# Side-chain replacements in a minibinder against a DUF1844 protein

The target was a DUF1844 domain-containing protein from a Poribacteria bacterium.

Target sequence: MAEASNESSDSSQSTQDRPKLPPVDFSAFIAELGMTAVTYLGGYQNPETKEVLVDLEMAKRTIDTIDLLKEKTKGNLTAPESNLLDNTLYNLRMTYIRIANNPPPPPTPGTSESGSEAPSEETKPENE

Starting binder sequence: QFFPHYRLFLYFFKDKEMIYKMLRMIMGADEEVEELVKKAYKKFVKILDVVKEEEKEEKKKSQ

Predicted structure:
Amino acid sequence: MAEASNESSDSSQSTQDRPKLPPVDFSAFIAELGMTAVTYLGGYQNPETKEVLVDLEMAKRTIDTIDLLKEKTKGNLTAPESNLLDNTLYNLRMTYIRIANNPPPPPTPGTSESGSEAPSEETKPENE
Amino acid sequence: QFFPHYRLFLYFFKDKEMIYKMLRMIMGADEEVEELVKKAYKKFVKILDVVKEEEKEEKKKSQ
């Protein structure tokens, strides 16, 4: 008699090899914030539309968040962690100043048309 | 939890060299931080994988 199995929870979950989130890590968290700030500073271009995102207010907010973390962790970081945080703030602030003083031009509106089978293919999506 | 920007990162996900290059540019490339930057890069990419799987699951629900 098969009554020794009172399992019943099974509905399949382990779907395919879903990656697990890594353990929390301070430098990885700063990296997330740094990449977020770079995104708002035009550091990424959408590969299909050639657009870049420049939002100086959100970039500054992200940089200020990293600065807040530096203040709240003062005296509690290893020397490499402190250097990494200082480097991040310095480089993001320099980039912020550069973009604020020399905003990139707006994306060209003909980016999608350049690929529209026109015999002359060239176009120059001068985004940055 | 802080994933709202990771969808923008997914456009660059397959270009891991660009991600690493960006991290070195913003966090430093000197010897003192090099190992932390490598560690941060590996974890950043791992989180991108999780977000990518999450989007894949959402698209399956639309069928």

All structures and effects on binding described here were computed, not measured.

1. L36V+V50K was predicted to weaken binding greatly. In the parent, the binder's third helix set L36 against target S27, P80, E81 and L84, and V50 against target P19 and L21. The variant could not be placed reliably on the target. Shortening one hydrophobic side chain and putting a charge on the other may each have contributed.

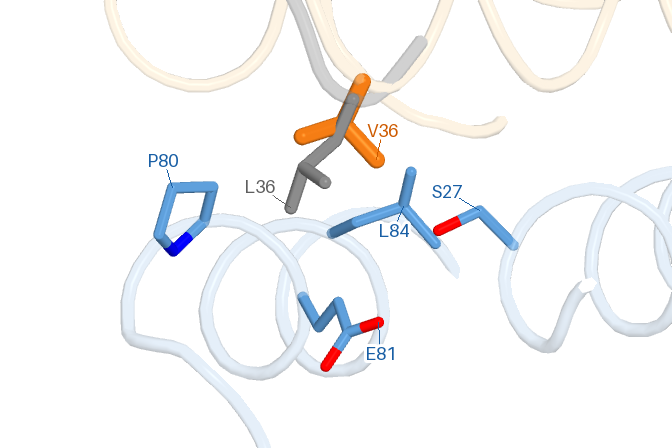
L36V beside target S27, P80, E81 and L84, with the old side chain gray, the new one orange and target residues blue. Only one of the repeated predictions is pictured each time, with dashes for its possible hydrogen bonds; the description keeps to bonds found in a majority of the models.

2. F9M+E32L+I47L left predicted binding essentially unchanged. Binder M9 kept the packing on target M35 and T36, and L47 stayed on target P22. Binder position 32 traded a hydrogen bond to target N83 for packing on N83 and P80. These similar or compensating contacts may explain the tie, and the parent was retained.

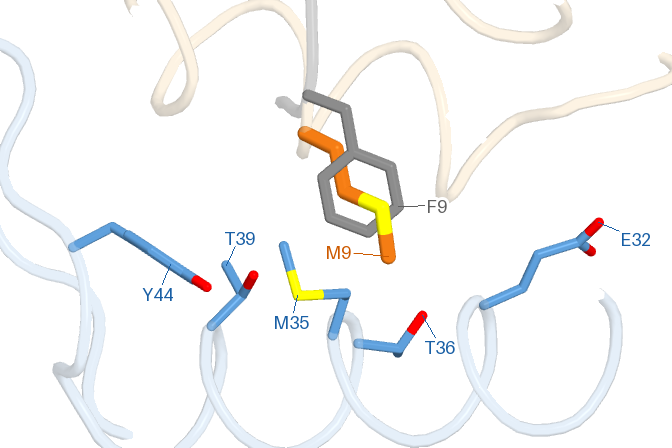
F9M with target E32, M35, T36, T39 and Y44.

3. L36M+A40V was a much poorer predicted binder. Binder M36 still reached target S27 and P80 but lost E81 and L84, while V40 met the same target residues as alanine, S27 and A28. Methionine may have filled the leucine's site poorly, or the branched valine may have crowded the target helix.

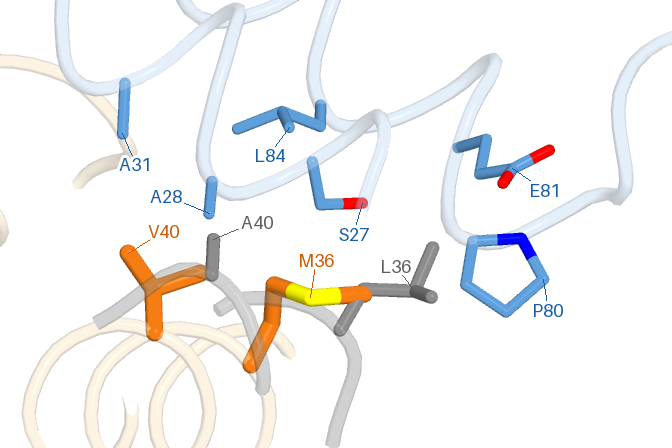
L36M+A40V among target S27, A28, A31, P80, E81 and L84.

4. V33W+L36E was predicted to diminish binding sharply. Binder W33 remained on target N83 and L84, but E36 only grazed target S27, and binder E32 lost its hydrogen bond to N83. A carboxylate probably suited this site badly, lying near both the nonpolar L84 and the acidic E81 of the target, although tryptophan's bulk could also have mattered.

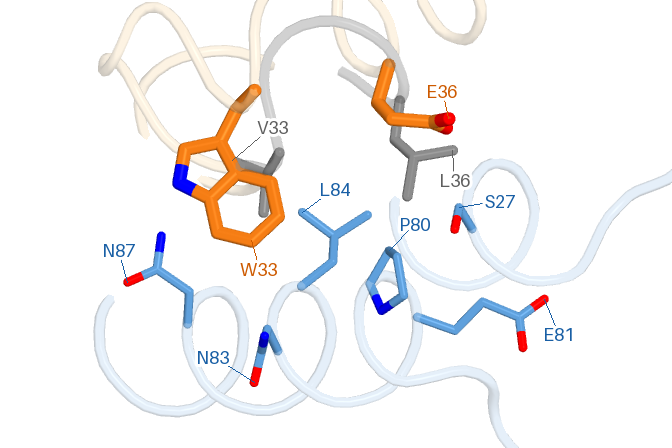
V33W+L36E near target S27, P80, E81, N83, L84 and N87.

5. F3M+V33Y was far less likely to bind, by the model. Binder position 3, in the N-terminal loop, lost its hold on target L21. Y33 lay against target N87 instead of N83 and L84, and the nearby binder L36 lost target S27 and E81. The large ring may have disturbed packing that the compact valine allowed.

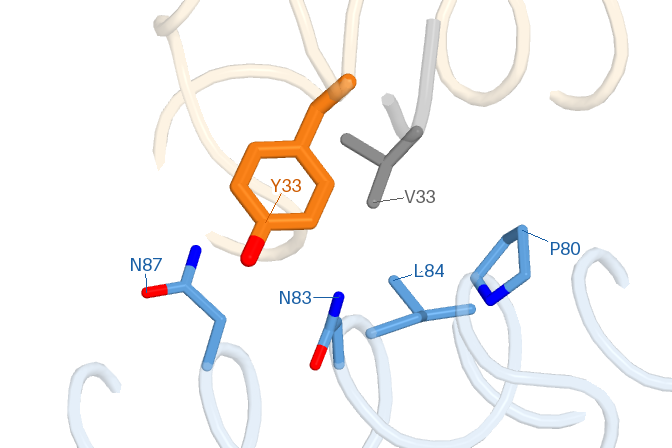
V33Y with target P80, N83, L84 and N87.

6. A40Y+D49I was predicted to bind much more weakly. Binder Y40 still faced target S27 and A28, but the binder shifted, losing contacts that included the hydrogen bond from its Y6 to target E32. Position 49 had no lasting target contact in either form, so crowding by the tyrosine was the likelier explanation.

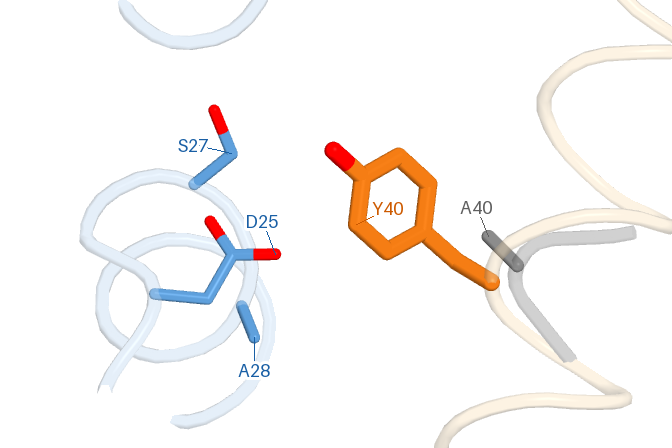
A40Y near target D25, S27 and A28, with the old binder superposed on the new pose.

7. F44P+K56L was predicted to weaken binding severely. Binder F44 had rested on target E32 and M35, whereas K56 had no stable partner on the target. No trustworthy arrangement of the complex emerged. Proline removed the aromatic surface and, lacking a backbone NH, probably disrupted the third helix as well.

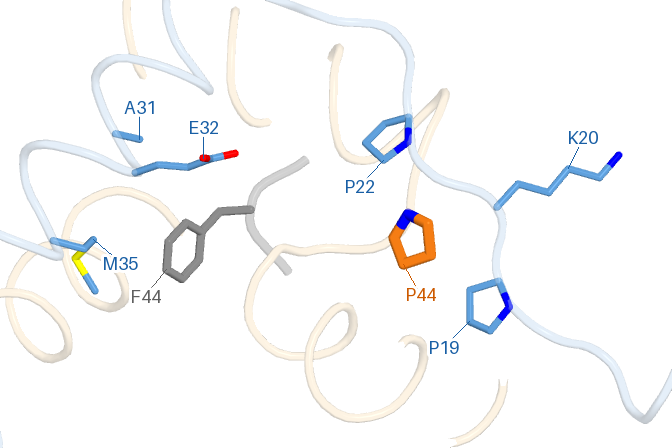
F44P near target P22, A31, E32 and M35, with the variant superposed on the parent's pose.

8. H5N+F12Y was predicted to strengthen binding, and it became the parent. In the binder's first helix, H5 had packed on target T36, whereas N5 hydrogen-bonded to target E32, which lost its bond to binder Y6. Y12 kept target Y44 and Q45, added T39, N46, V52 and L53, and made a backbone hydrogen bond to Y44. Tyrosine plausibly suited this partly polar loop, though the gain could not be assigned to either replacement.

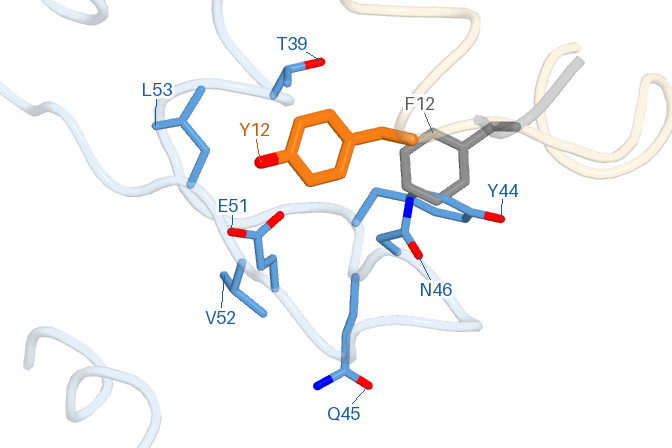
F12Y among target T39, Y44, Q45, N46, V52 and L53, with the old binder superposed on the new pose.

9. M22W+V33T was a poorer predicted binder. In the binder's second helix, W22 kept target M35 and V38, reached G43 and Y44, and hydrogen-bonded to the G43 backbone. Binder T33 stayed on target N83 and L84. The added contacts did not account for the decline, which might have reflected an awkward fit of the indole or the cost of a hydroxyl beside L84.

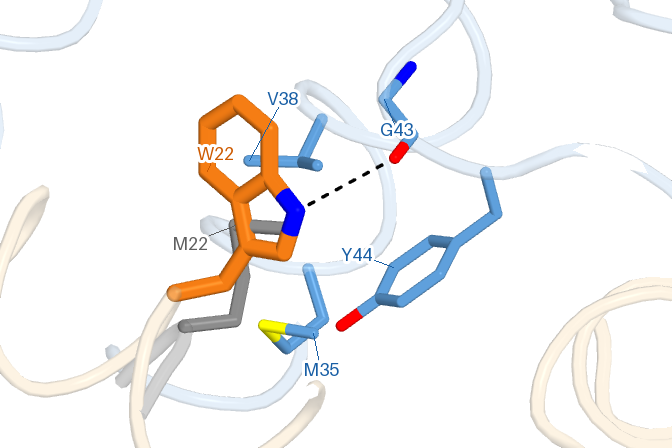
M22W with target M35, V38, G43 and Y44.

10. L23V+V50P was much less likely to bind, by the model. Binder L23 had covered target A31 and M35, and V50 had lain along the target's proline-rich N-terminal loop. The variant's position on the target was too uncertain to interpret. Both replacements put less helix-friendly residues into helices, so the binder's fold may have suffered.

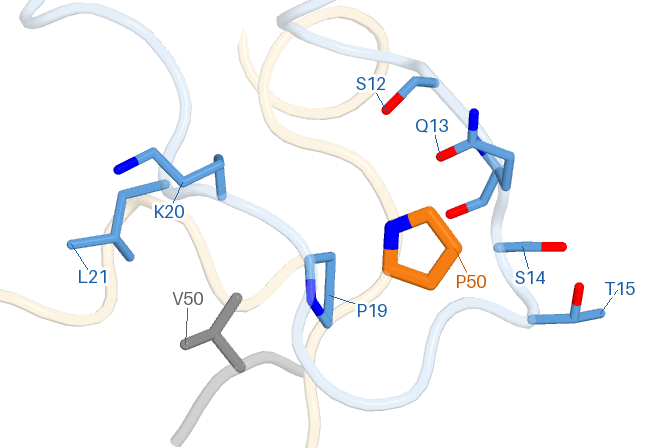
V50P near target P19, K20 and L21, with the variant superposed on the parent's pose.

11. F9L+Y11K was predicted to bind more tightly and was carried forward. Binder F9 had touched target E32, M35 and T36, but L9 touched only M35, and binder N5 now packed on E32 and T36. K11 kept a backbone hydrogen bond to target N46 but gave up the tyrosine's hydrogen bonds to target T49 and E51. The smaller leucine may have let the helix settle, or lysine may have complemented the acidic target loop, although no salt bridge appeared.

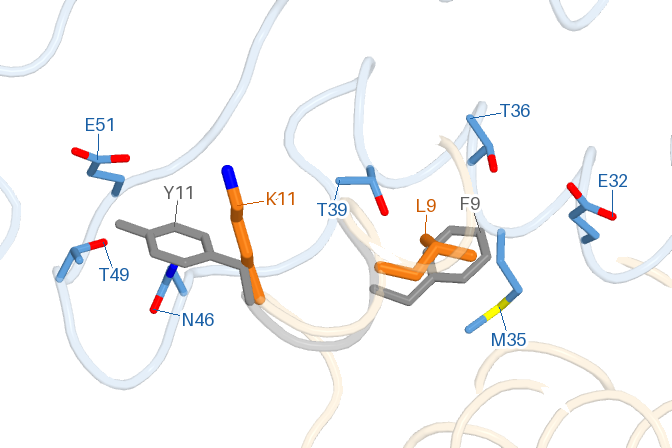
F9L+Y11K with target E32, M35, T36, N46, T49 and E51.

12. Y12T+M27V+K43I was predicted to diminish binding greatly. Binder T12 held target Y44 but lost T39 and L53. V27 kept target L84 and a backbone hydrogen bond to N87, yet no longer reached I30 or A31. I43 retained the lysine's neighbors, target P22, D25 and A28. The shortened side chains at 12 and 27 probably left hydrophobic surface uncovered.

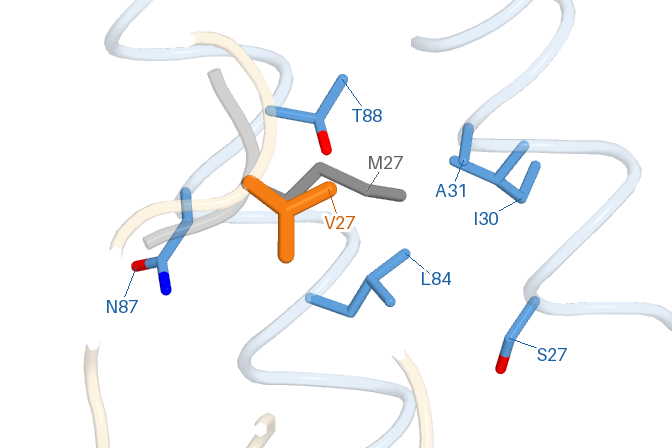
M27V with target I30, A31, L84 and N87.

13. F3K+F44Y was a far poorer predicted binder. Binder K3 lost target L21, as methionine had in variant 5, suggesting that the phenyl ring helped hold this loop. Y44 of the binder kept target E32 and M35, but binder N5 lost its hydrogen bond to E32. The added hydroxyl may have perturbed the neighborhood of that glutamate.

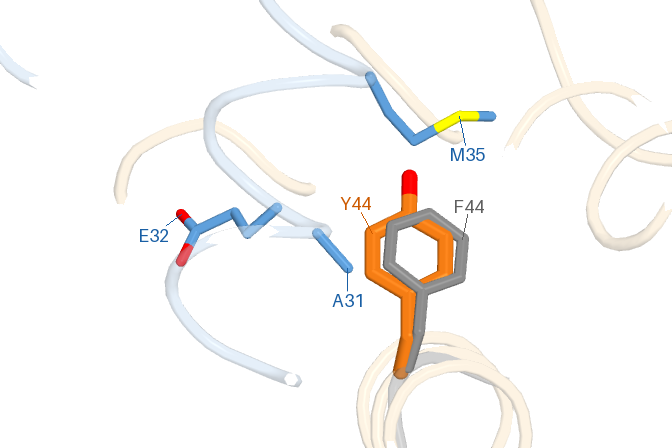
F44Y beside target A31, E32 and M35.

14. L9F+M18Q was predicted to weaken binding. Restoring binder F9 recovered contacts with target E32 and T36 alongside M35, and Q18 stayed on target Y44. The result agreed with a preference for leucine at 9, but a polar amide at 18 may also have been a poorer partner than methionine for the target's aromatic ring.

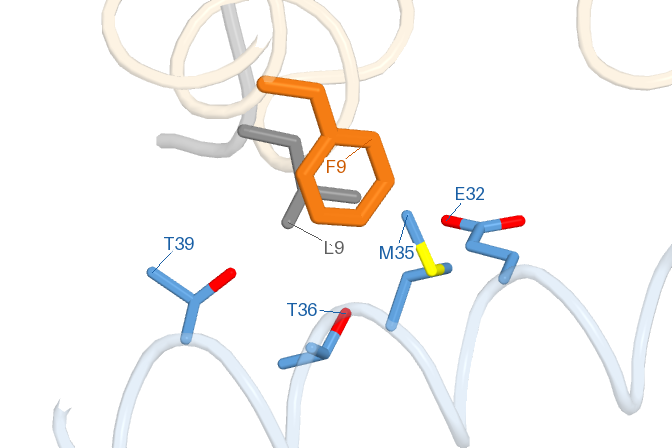
L9F with target E32, M35, T36 and T39.

15. Y6L+M25L was predicted to bind far more weakly. Binder L6 still packed on target E32, and L25 kept the backbone hydrogen bond to target N91. The losses lay next door: binder N5 no longer hydrogen-bonded to E32, and binder I26 left target M35 and T88. The original residues may have helped position these neighbors.

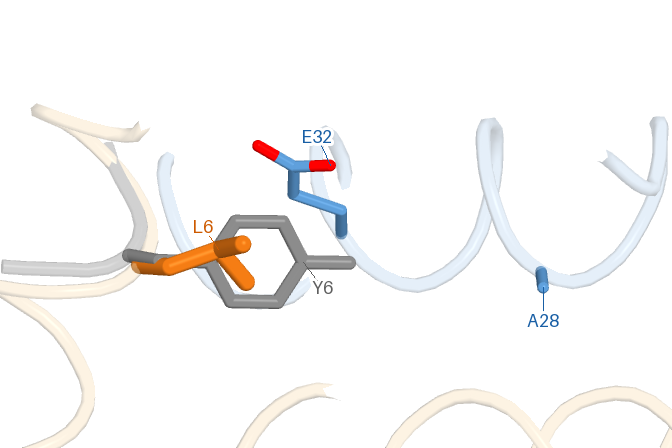
Y6L near target A28 and E32.

16. M22A+K43T+V50Y was predicted to boost binding and replaced the parent. Binder A22 kept target M35 and exchanged V38 for Y44. T43 stayed on target P22 and A28 but released D25, which binder K39 now met. Y50 added target P19 to K20 and L21, and binder D49 also reached P19. An aromatic ring offers proline a broad packing surface, which may have helped, although the three replacements were not separated.

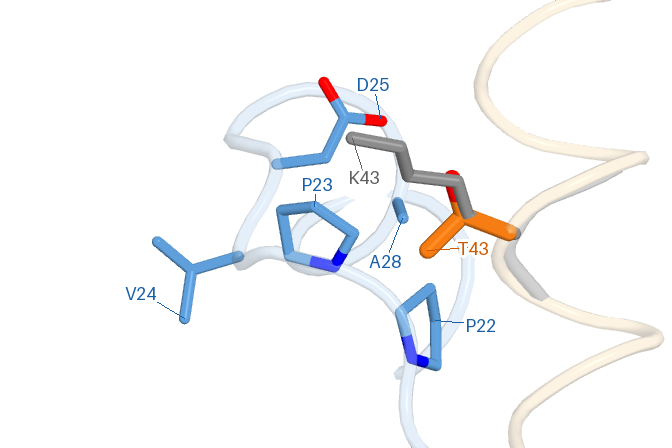
K43T with target P22, D25 and A28.

Variant 16 was the best design overall and a far better predicted binder than the start, with a confidently modelled interface. It carried H5N+F9L+Y11K+F12Y+M22A+K43T+V50Y.

Final binder sequence: QFFPNYRLLLKYFKDKEMIYKALRMIMGADEEVEELVKKAYKTFVKILDYVKEEEKEEKKKSQ

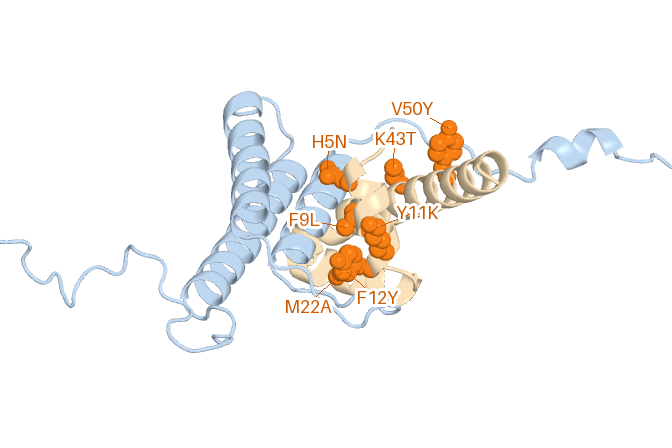
The final complex, with the target pale blue, the binder pale orange and side chains differing from the start as orange spheres.

The predictions favored a hydrophobic center fitted closely to the target's helices, although replacements always came in groups and single-position preferences remained inferences. Binder L9, L23, I26 and F44 surrounded target M35, while M27, V33 and L36 gathered on target L84. This surface appeared to want a long nonpolar side chain at 27, a compact one at 33, leucine at 36 and alanine at 40, with alanine sufficient at 22.

At the edges, the model favored aromatic rings, with binder F3 and Y50 on the target's P19 to L21 stretch and Y12 on the loop around target Y44. It also favored keeping Y6 beside target E32. Polar links completed the interface: hydrogen bonds from binder N5 to target E32, from binder E32 to target N83 and from the second helix's backbone to target N87 and N91, and salt bridges from binder K39 and E54 to target D25 and R18, respectively.

The predictions argued against proline within the third helix, bulky rings at binder positions 22, 33 and 40, charges at 3, 36 and 50, and shorter side chains at 12, 23 and 27. Additional contacts alone did not make a better predicted binder.